The target is a SnoaL-like domain-containing protein from Rhizorhabdus, possibly just one domain of it: MSDPHNLKLVERVIGAWKTRDSQVFFELFHHDVVYDDVPLGKVMKGHDQFREFYETSIVAFPDIAMTLVAATADAKAGGAEWTLSGTFTGETELLGKPTGKRFEIRGASFLRFEDGKISYLADYWDMVALSTQLGIGG

The starting binder is a nanobody: DVQLVESGGGVVQPGGSLRLSCVASGYTVSEYTNGWYRQAPGKEREKVAHILSSGTTHYADSAKGRFTISRDESKNTVYLQMNSLRPEDTAAYYCRATGRFFRFDYWGQGTLVTVSS

The site joins an acidic target loop, bearing E91 and E93, to a hydrophobic patch formed by L40, L94, L95, M127, L130 and I136. The binder's CDR2 residues L52, S53 and S54 gather around target E91, while its T33, L52 and F102 lie against target E93, which forms a salt bridge with framework K47. From CDR3, F101 covers the patch and makes a backbone hydrogen bond with target L94.

Residues are numbered sequentially along each chain, not by an antibody scheme. Every structure and every change in binding here is a prediction, with no measurement behind it.

## Position 52

What happens with L to Y at position 52, in CDR2? The variant is predicted to bind more weakly than its parent, the starting design. Leucine rests against target E91 and E93, whereas the tyrosine variant cannot be placed reliably. The ring may be too bulky here, and leucine stays.

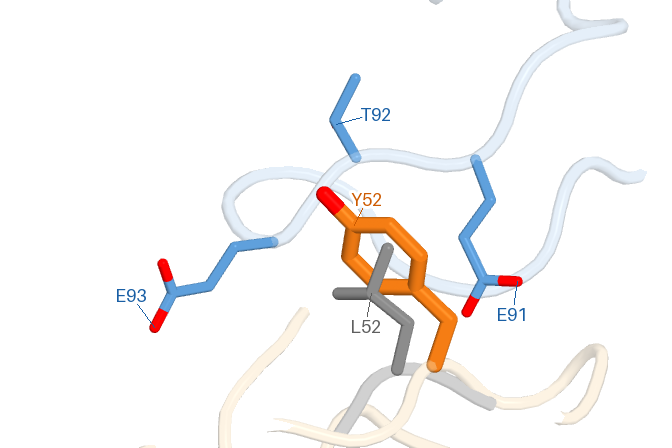
L to Y at position 52, with the old side chain gray, the new one orange, and target E91, T92 and E93 blue. In every panel, a dashed line is a polar contact in that particular model; some don't hold up in repeat predictions, and the text doesn't count them.

## Positions 102 and 103

How does CDR3 respond to F to G at position 102 with R to Y at position 103? The pair scores below the parent and is dropped. Binder F102 lay against target E93 and L94, and R103 only grazed target S131. With no dependable model of the new complex, neither mutation can be singled out.

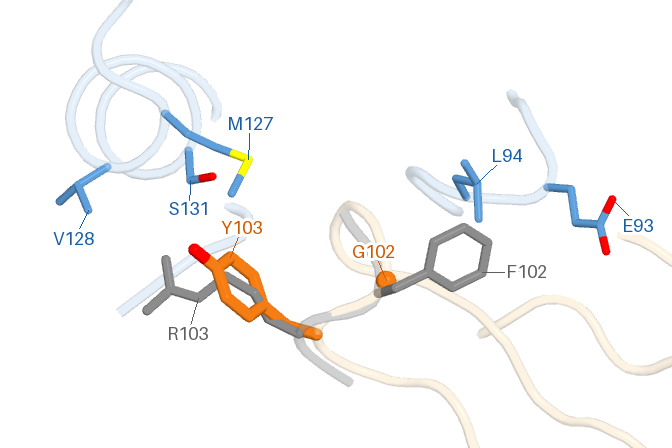
F to G at position 102 and R to Y at position 103, near target E93, L94 and S131.

## Positions 100 and 103

What if R to Y at position 103 comes instead with R to D at position 100? Predicted binding is essentially unchanged, and the parent stands. Binder position 100 only skims the target with either side chain. Y103 gains packing against target G137 while binder F102 loses it against target E93, so the changes may cancel.

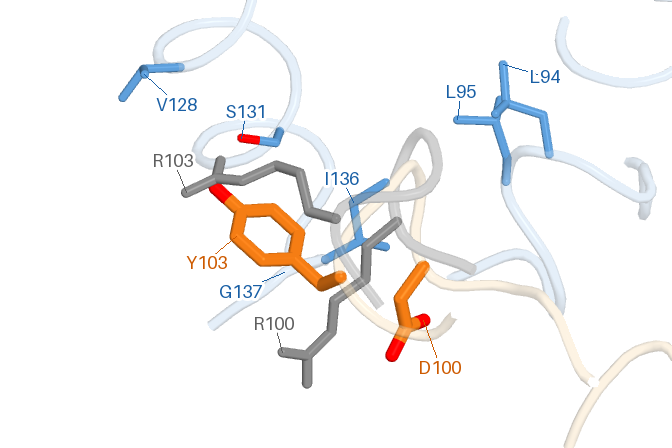
R to D at position 100 and R to Y at position 103, near target L94, L95, I136 and G137.

## Positions 53 and 102

What follows from S to Q at position 53 together with F to G at position 102? This variant is predicted to bind far more tightly and becomes the parent. Q53 keeps the backbone hydrogen bond to target E91 and also reaches target K97, lying against it and bonding to its backbone. G102 gives up the ring's contacts, but binder T98 now hydrogen bonds to target E93, and binder R100 gains packing and a hydrogen bond at target L95.

Plausibly the longer glutamine extends the interface while glycine lets CDR3 resettle, though the credit cannot be divided between them.

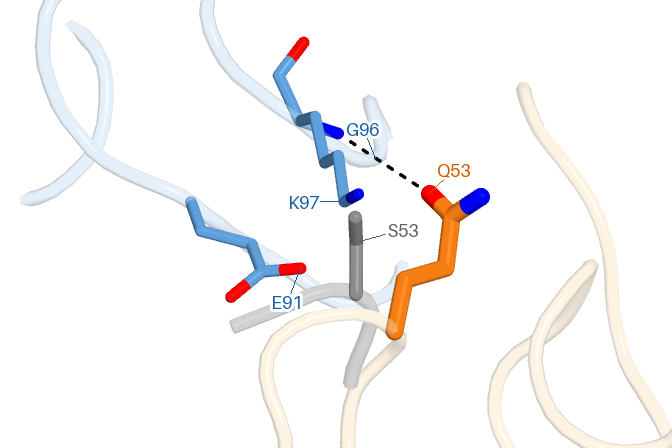
S to Q at position 53, with target E91, G96 and K97.

## Position 103

On this parent, what does R to Y at position 103 do alone? It scores below the parent, so arginine stays. Where R103 brushed target M127, tyrosine packs against it and bonds to the backbone of target P39. Binder T33 gains a bond to the backbone of target E93, and binder R100 trades its contacts with target L95 and I136 for a backbone bond to L94. These mixed changes do not explain the decline.

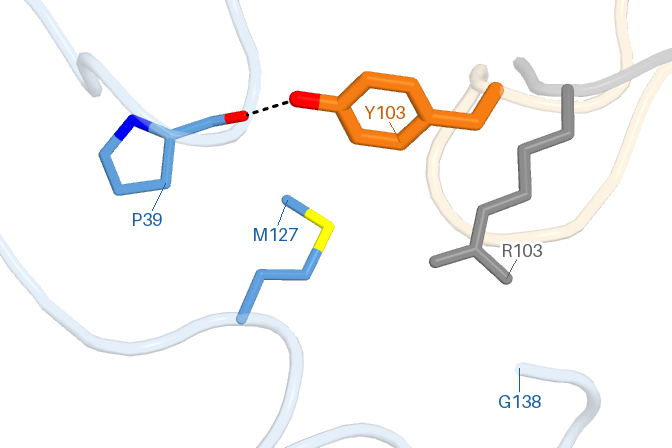
R to Y at position 103, with target P39, M127 and G138.

## Position 99

What about G to W at position 99, in CDR3? Predicted binding is far weaker, and glycine is kept. It sits at the very edge of contact with target E93 and L94, and the tryptophan variant finds no convincing placement. The loop probably needs either glycine's small size or its backbone freedom.

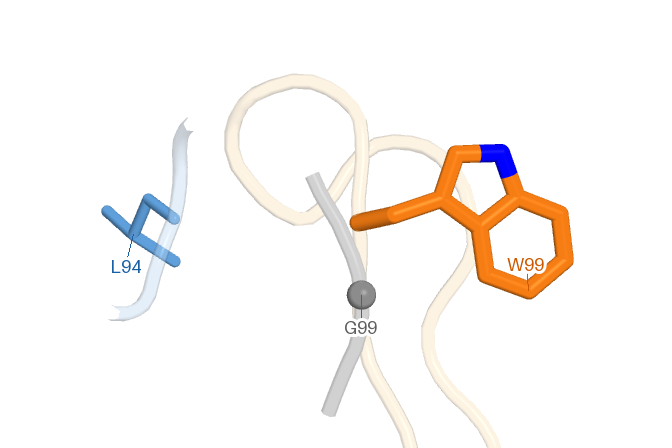
G to W at position 99, beside target L94.

## Position 101

How does F to M at position 101 fare? It scores above the parent and takes its place. Methionine keeps the backbone bond to target L94 and the packing against L95, M127, L130, S131 and I136, losing only L40. Binder T33 gains a bond to the backbone of target E93, and binder R103 settles against target M127. Binder R100 exchanges target L95 and I136 for a backbone bond to L94. A flexible hydrophobic chain may fit this patch better than a rigid ring does.

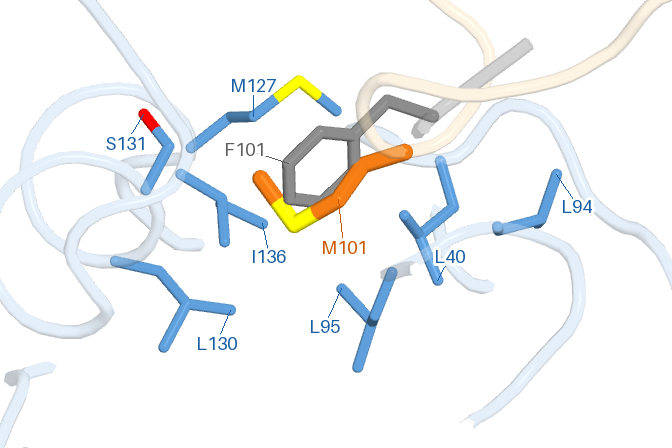
F to M at position 101, among target L40, L94, L95, M127, L130, S131 and I136.

## Positions 52 and 54

What comes of L to F at position 52 plus S to D at position 54? The variant scores far below the parent and is set aside. L52 lay against target E91 and E93, and S54 bonded to E91 through both backbone and side chain; the variant has no trustworthy pose. Crowding by the ring and repulsion between aspartate and glutamate are both possible causes.

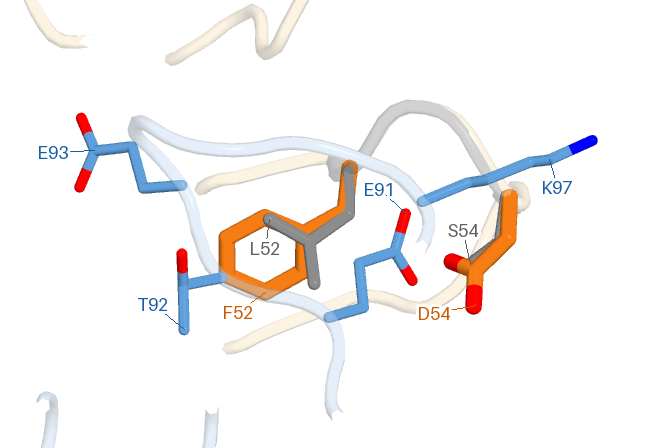
L to F at position 52 and S to D at position 54, laid onto the parent's pose near target E91, E93 and K97.

## Positions 54 and 101

And S to P at position 54 with M to L at position 101? These are predicted to bind much more weakly, and neither is kept. The parent holds target E91 through S54 and the patch through M101, but no reliable complex emerges here. Proline lacks both a hydroxyl and a backbone NH, which could undo the bonds to E91, although branched leucine may also fit poorly.

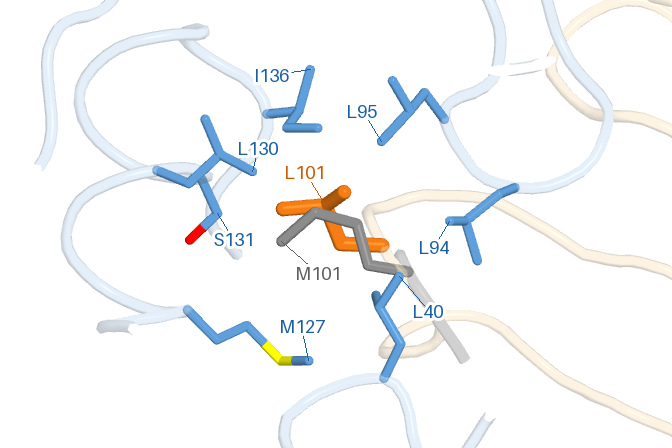
M to L at position 101, with target L94, L95, M127, L130 and I136.

## Positions 54 and 100

What do S to I at position 54 and R to I at position 100 bring? The variant falls far below the parent and is discarded. Its placement is uncertain, so the fate of binder R100's backbone bond to target L94 is unknown. Isoleucine cannot reproduce serine's side-chain bond to target E91, which may contribute.

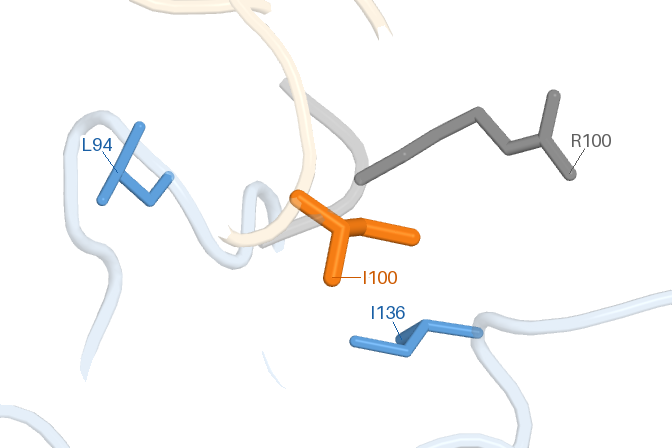
R to I at position 100, laid onto the parent's pose beside target L94 and I136.

## Position 54

What does S to V at position 54 do by itself? It is predicted to bind far more weakly, so serine stays. Valine keeps the backbone bond to target E91 and packs against E91 and K97, but the side-chain bond is gone. Binder M101 picks up target W125, while binder T33 and R100 lose their hydrogen bonds and R103 its packing. Nonpolar contact seems a poor substitute for a hydroxyl facing this glutamate.

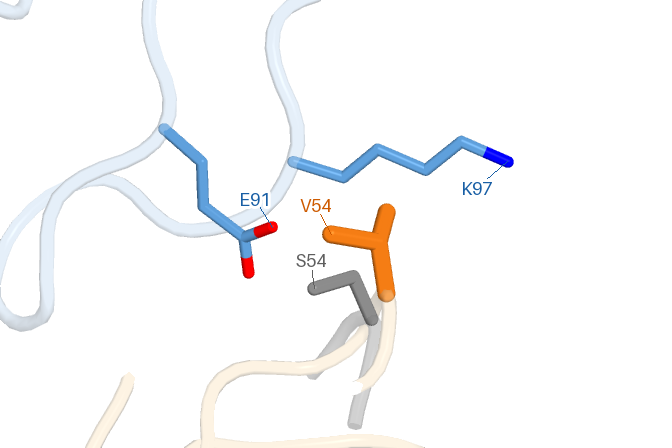
S to V at position 54, with target E91 and K97.

## Position 52 again

How does a polar mutation, L to N at position 52, compare? It scores far below the parent, and leucine remains. Asparagine still touches target E91 but leaves E93, and the bonds from binder T98 to target E93 and from binder R100 to target L94 disappear. Leucine may steady the target loop by lying along the nonpolar stems of both glutamates.

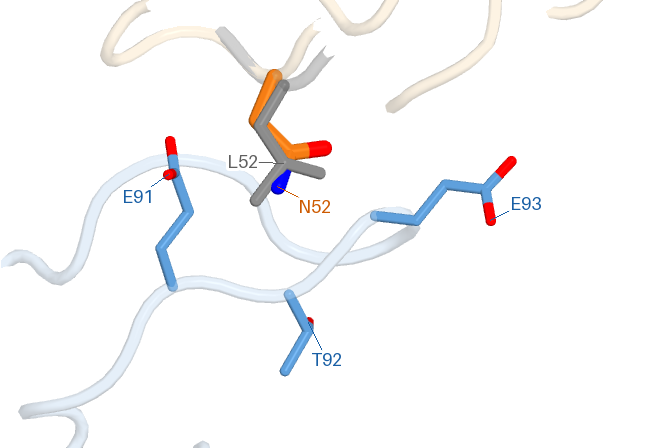
L to N at position 52, with target E91, T92 and E93.

## Position 56

Further along CDR2, what is the effect of T to Y at position 56? The variant is predicted to bind more weakly and is not carried forward. Threonine hardly reaches target E91, and tyrosine makes no lasting contact. So small a difference in contacts leaves the result unexplained.

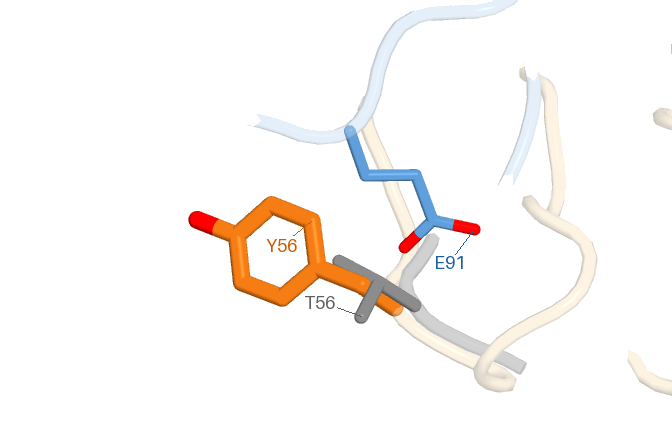
T to Y at position 56, near target E91.

## Position 98

What does a positive charge do, with T to R at position 98? Predicted binding is much weaker, and threonine is retained. Its hydrogen bond to target E93 becomes a salt bridge, but binder T33 loses its bond to that residue's backbone. Binder R100 shifts from target L94 to L95 and G96, and M101 loses target L130. The long arginine apparently pairs its charge at the cost of displacing its neighbours.

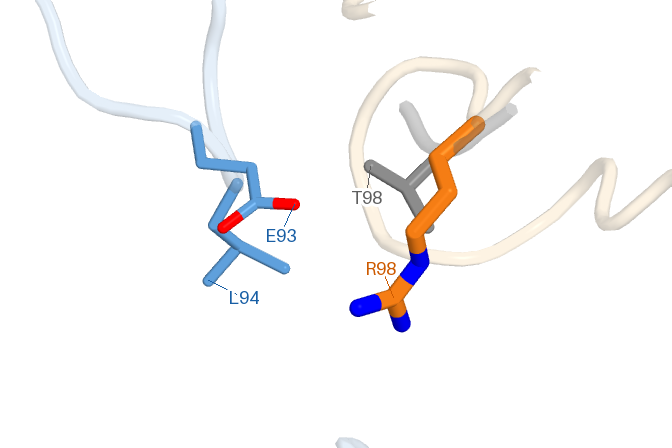
T to R at position 98, with target E93 and L94.

## Positions 54 and 103

Where does S to G at position 54 with R to K at position 103 lead? The pair scores far below the parent and is dropped. Lysine lies against target M127 just as arginine did, while glycine keeps only the backbone bond to target E91. The missing hydroxyl is the likelier cause, though the mutations are not separated.

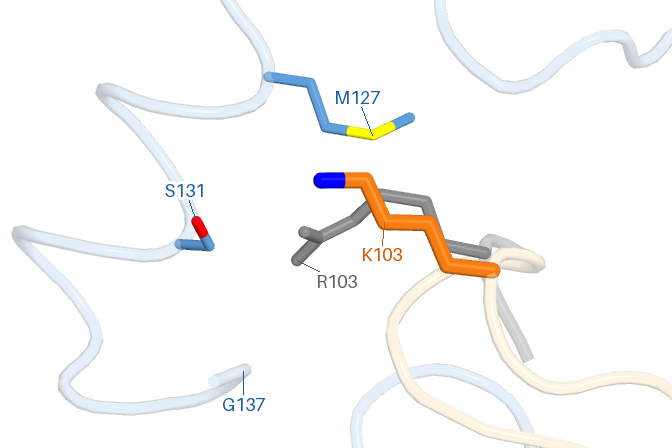
R to K at position 103, with target M127, S131 and G137.

## Positions 54 and 100 again

What if S to G at position 54 is paired with R to Y at position 100? This too is predicted to bind far more weakly, leaving the parent in place. Y100 preserves the backbone bond to target L94 and adds packing against G137, but G54 again lacks the side-chain bond to target E91. That shared loss strengthens the inference that serine's hydroxyl matters.

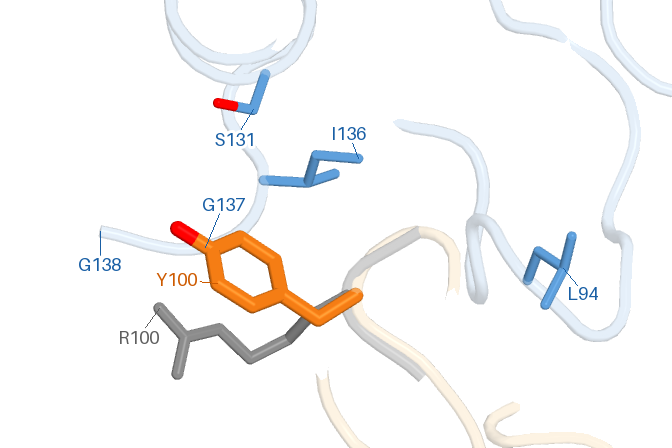
R to Y at position 100, with target L94, I136 and G137.

## Positions 33 and 98

What results from T to G at position 33, in CDR1, with T to H at position 98? The variant scores far below the parent and is not kept. Both threonines hydrogen bonded to target E93. Glycine makes no stable contact and histidine leans on target L94 instead, so the loss of two partners for E93 probably accounts for the drop.

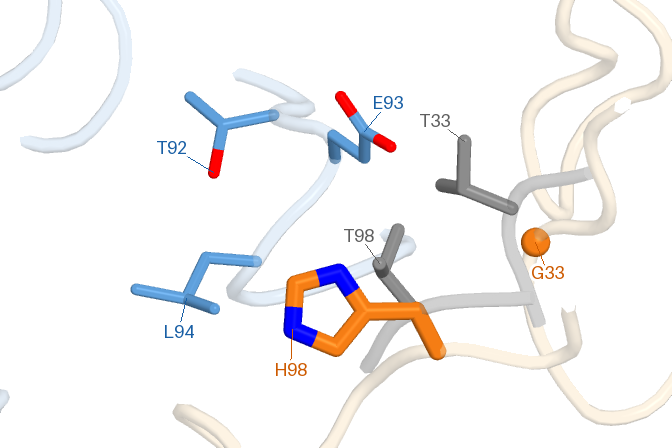
T to G at position 33 and T to H at position 98, with target T92, E93 and L94.

## The resulting design

The best design carries S to Q at position 53, F to M at position 101 and F to G at position 102: DVQLVESGGGVVQPGGSLRLSCVASGYTVSEYTNGWYRQAPGKEREKVAHILQSGTTHYADSAKGRFTISRDESKNTVYLQMNSLRPEDTAAYYCRATGRMGRFDYWGQGTLVTVSS

It is predicted to bind far more tightly than the start, and its interface is modelled with moderate confidence.

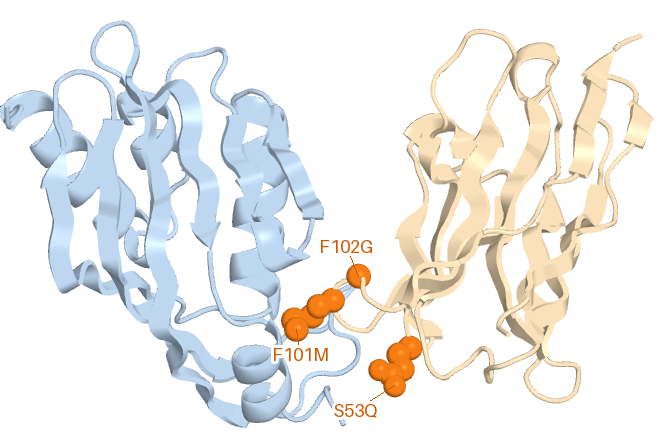
The final complex, with the target pale blue, the binder pale orange and the side chains that differ from the start as orange spheres.

What, then, does this target want? The predictions favor small hydroxyl side chains at its glutamates: binder S54 for target E91, and binder T33 and T98 for target E93, beside the salt bridge from K47. They favor leucine at position 52, spanning both glutamates, and glutamine at 53, reaching target K97, in combination with glycine at 102. On the hydrophobic patch they prefer methionine to phenylalanine at binder position 101, with the backbones of 100 and 101 bonded to target L94.

They disfavor an aromatic ring or asparagine at binder position 52, tyrosine at 56, arginine at 98, tryptophan at 99 and tyrosine alone at 103. Every variant that replaces S54 scores far below its parent, even when it adds packing, so the predictions favor keeping that hydroxyl over enlarging the contact.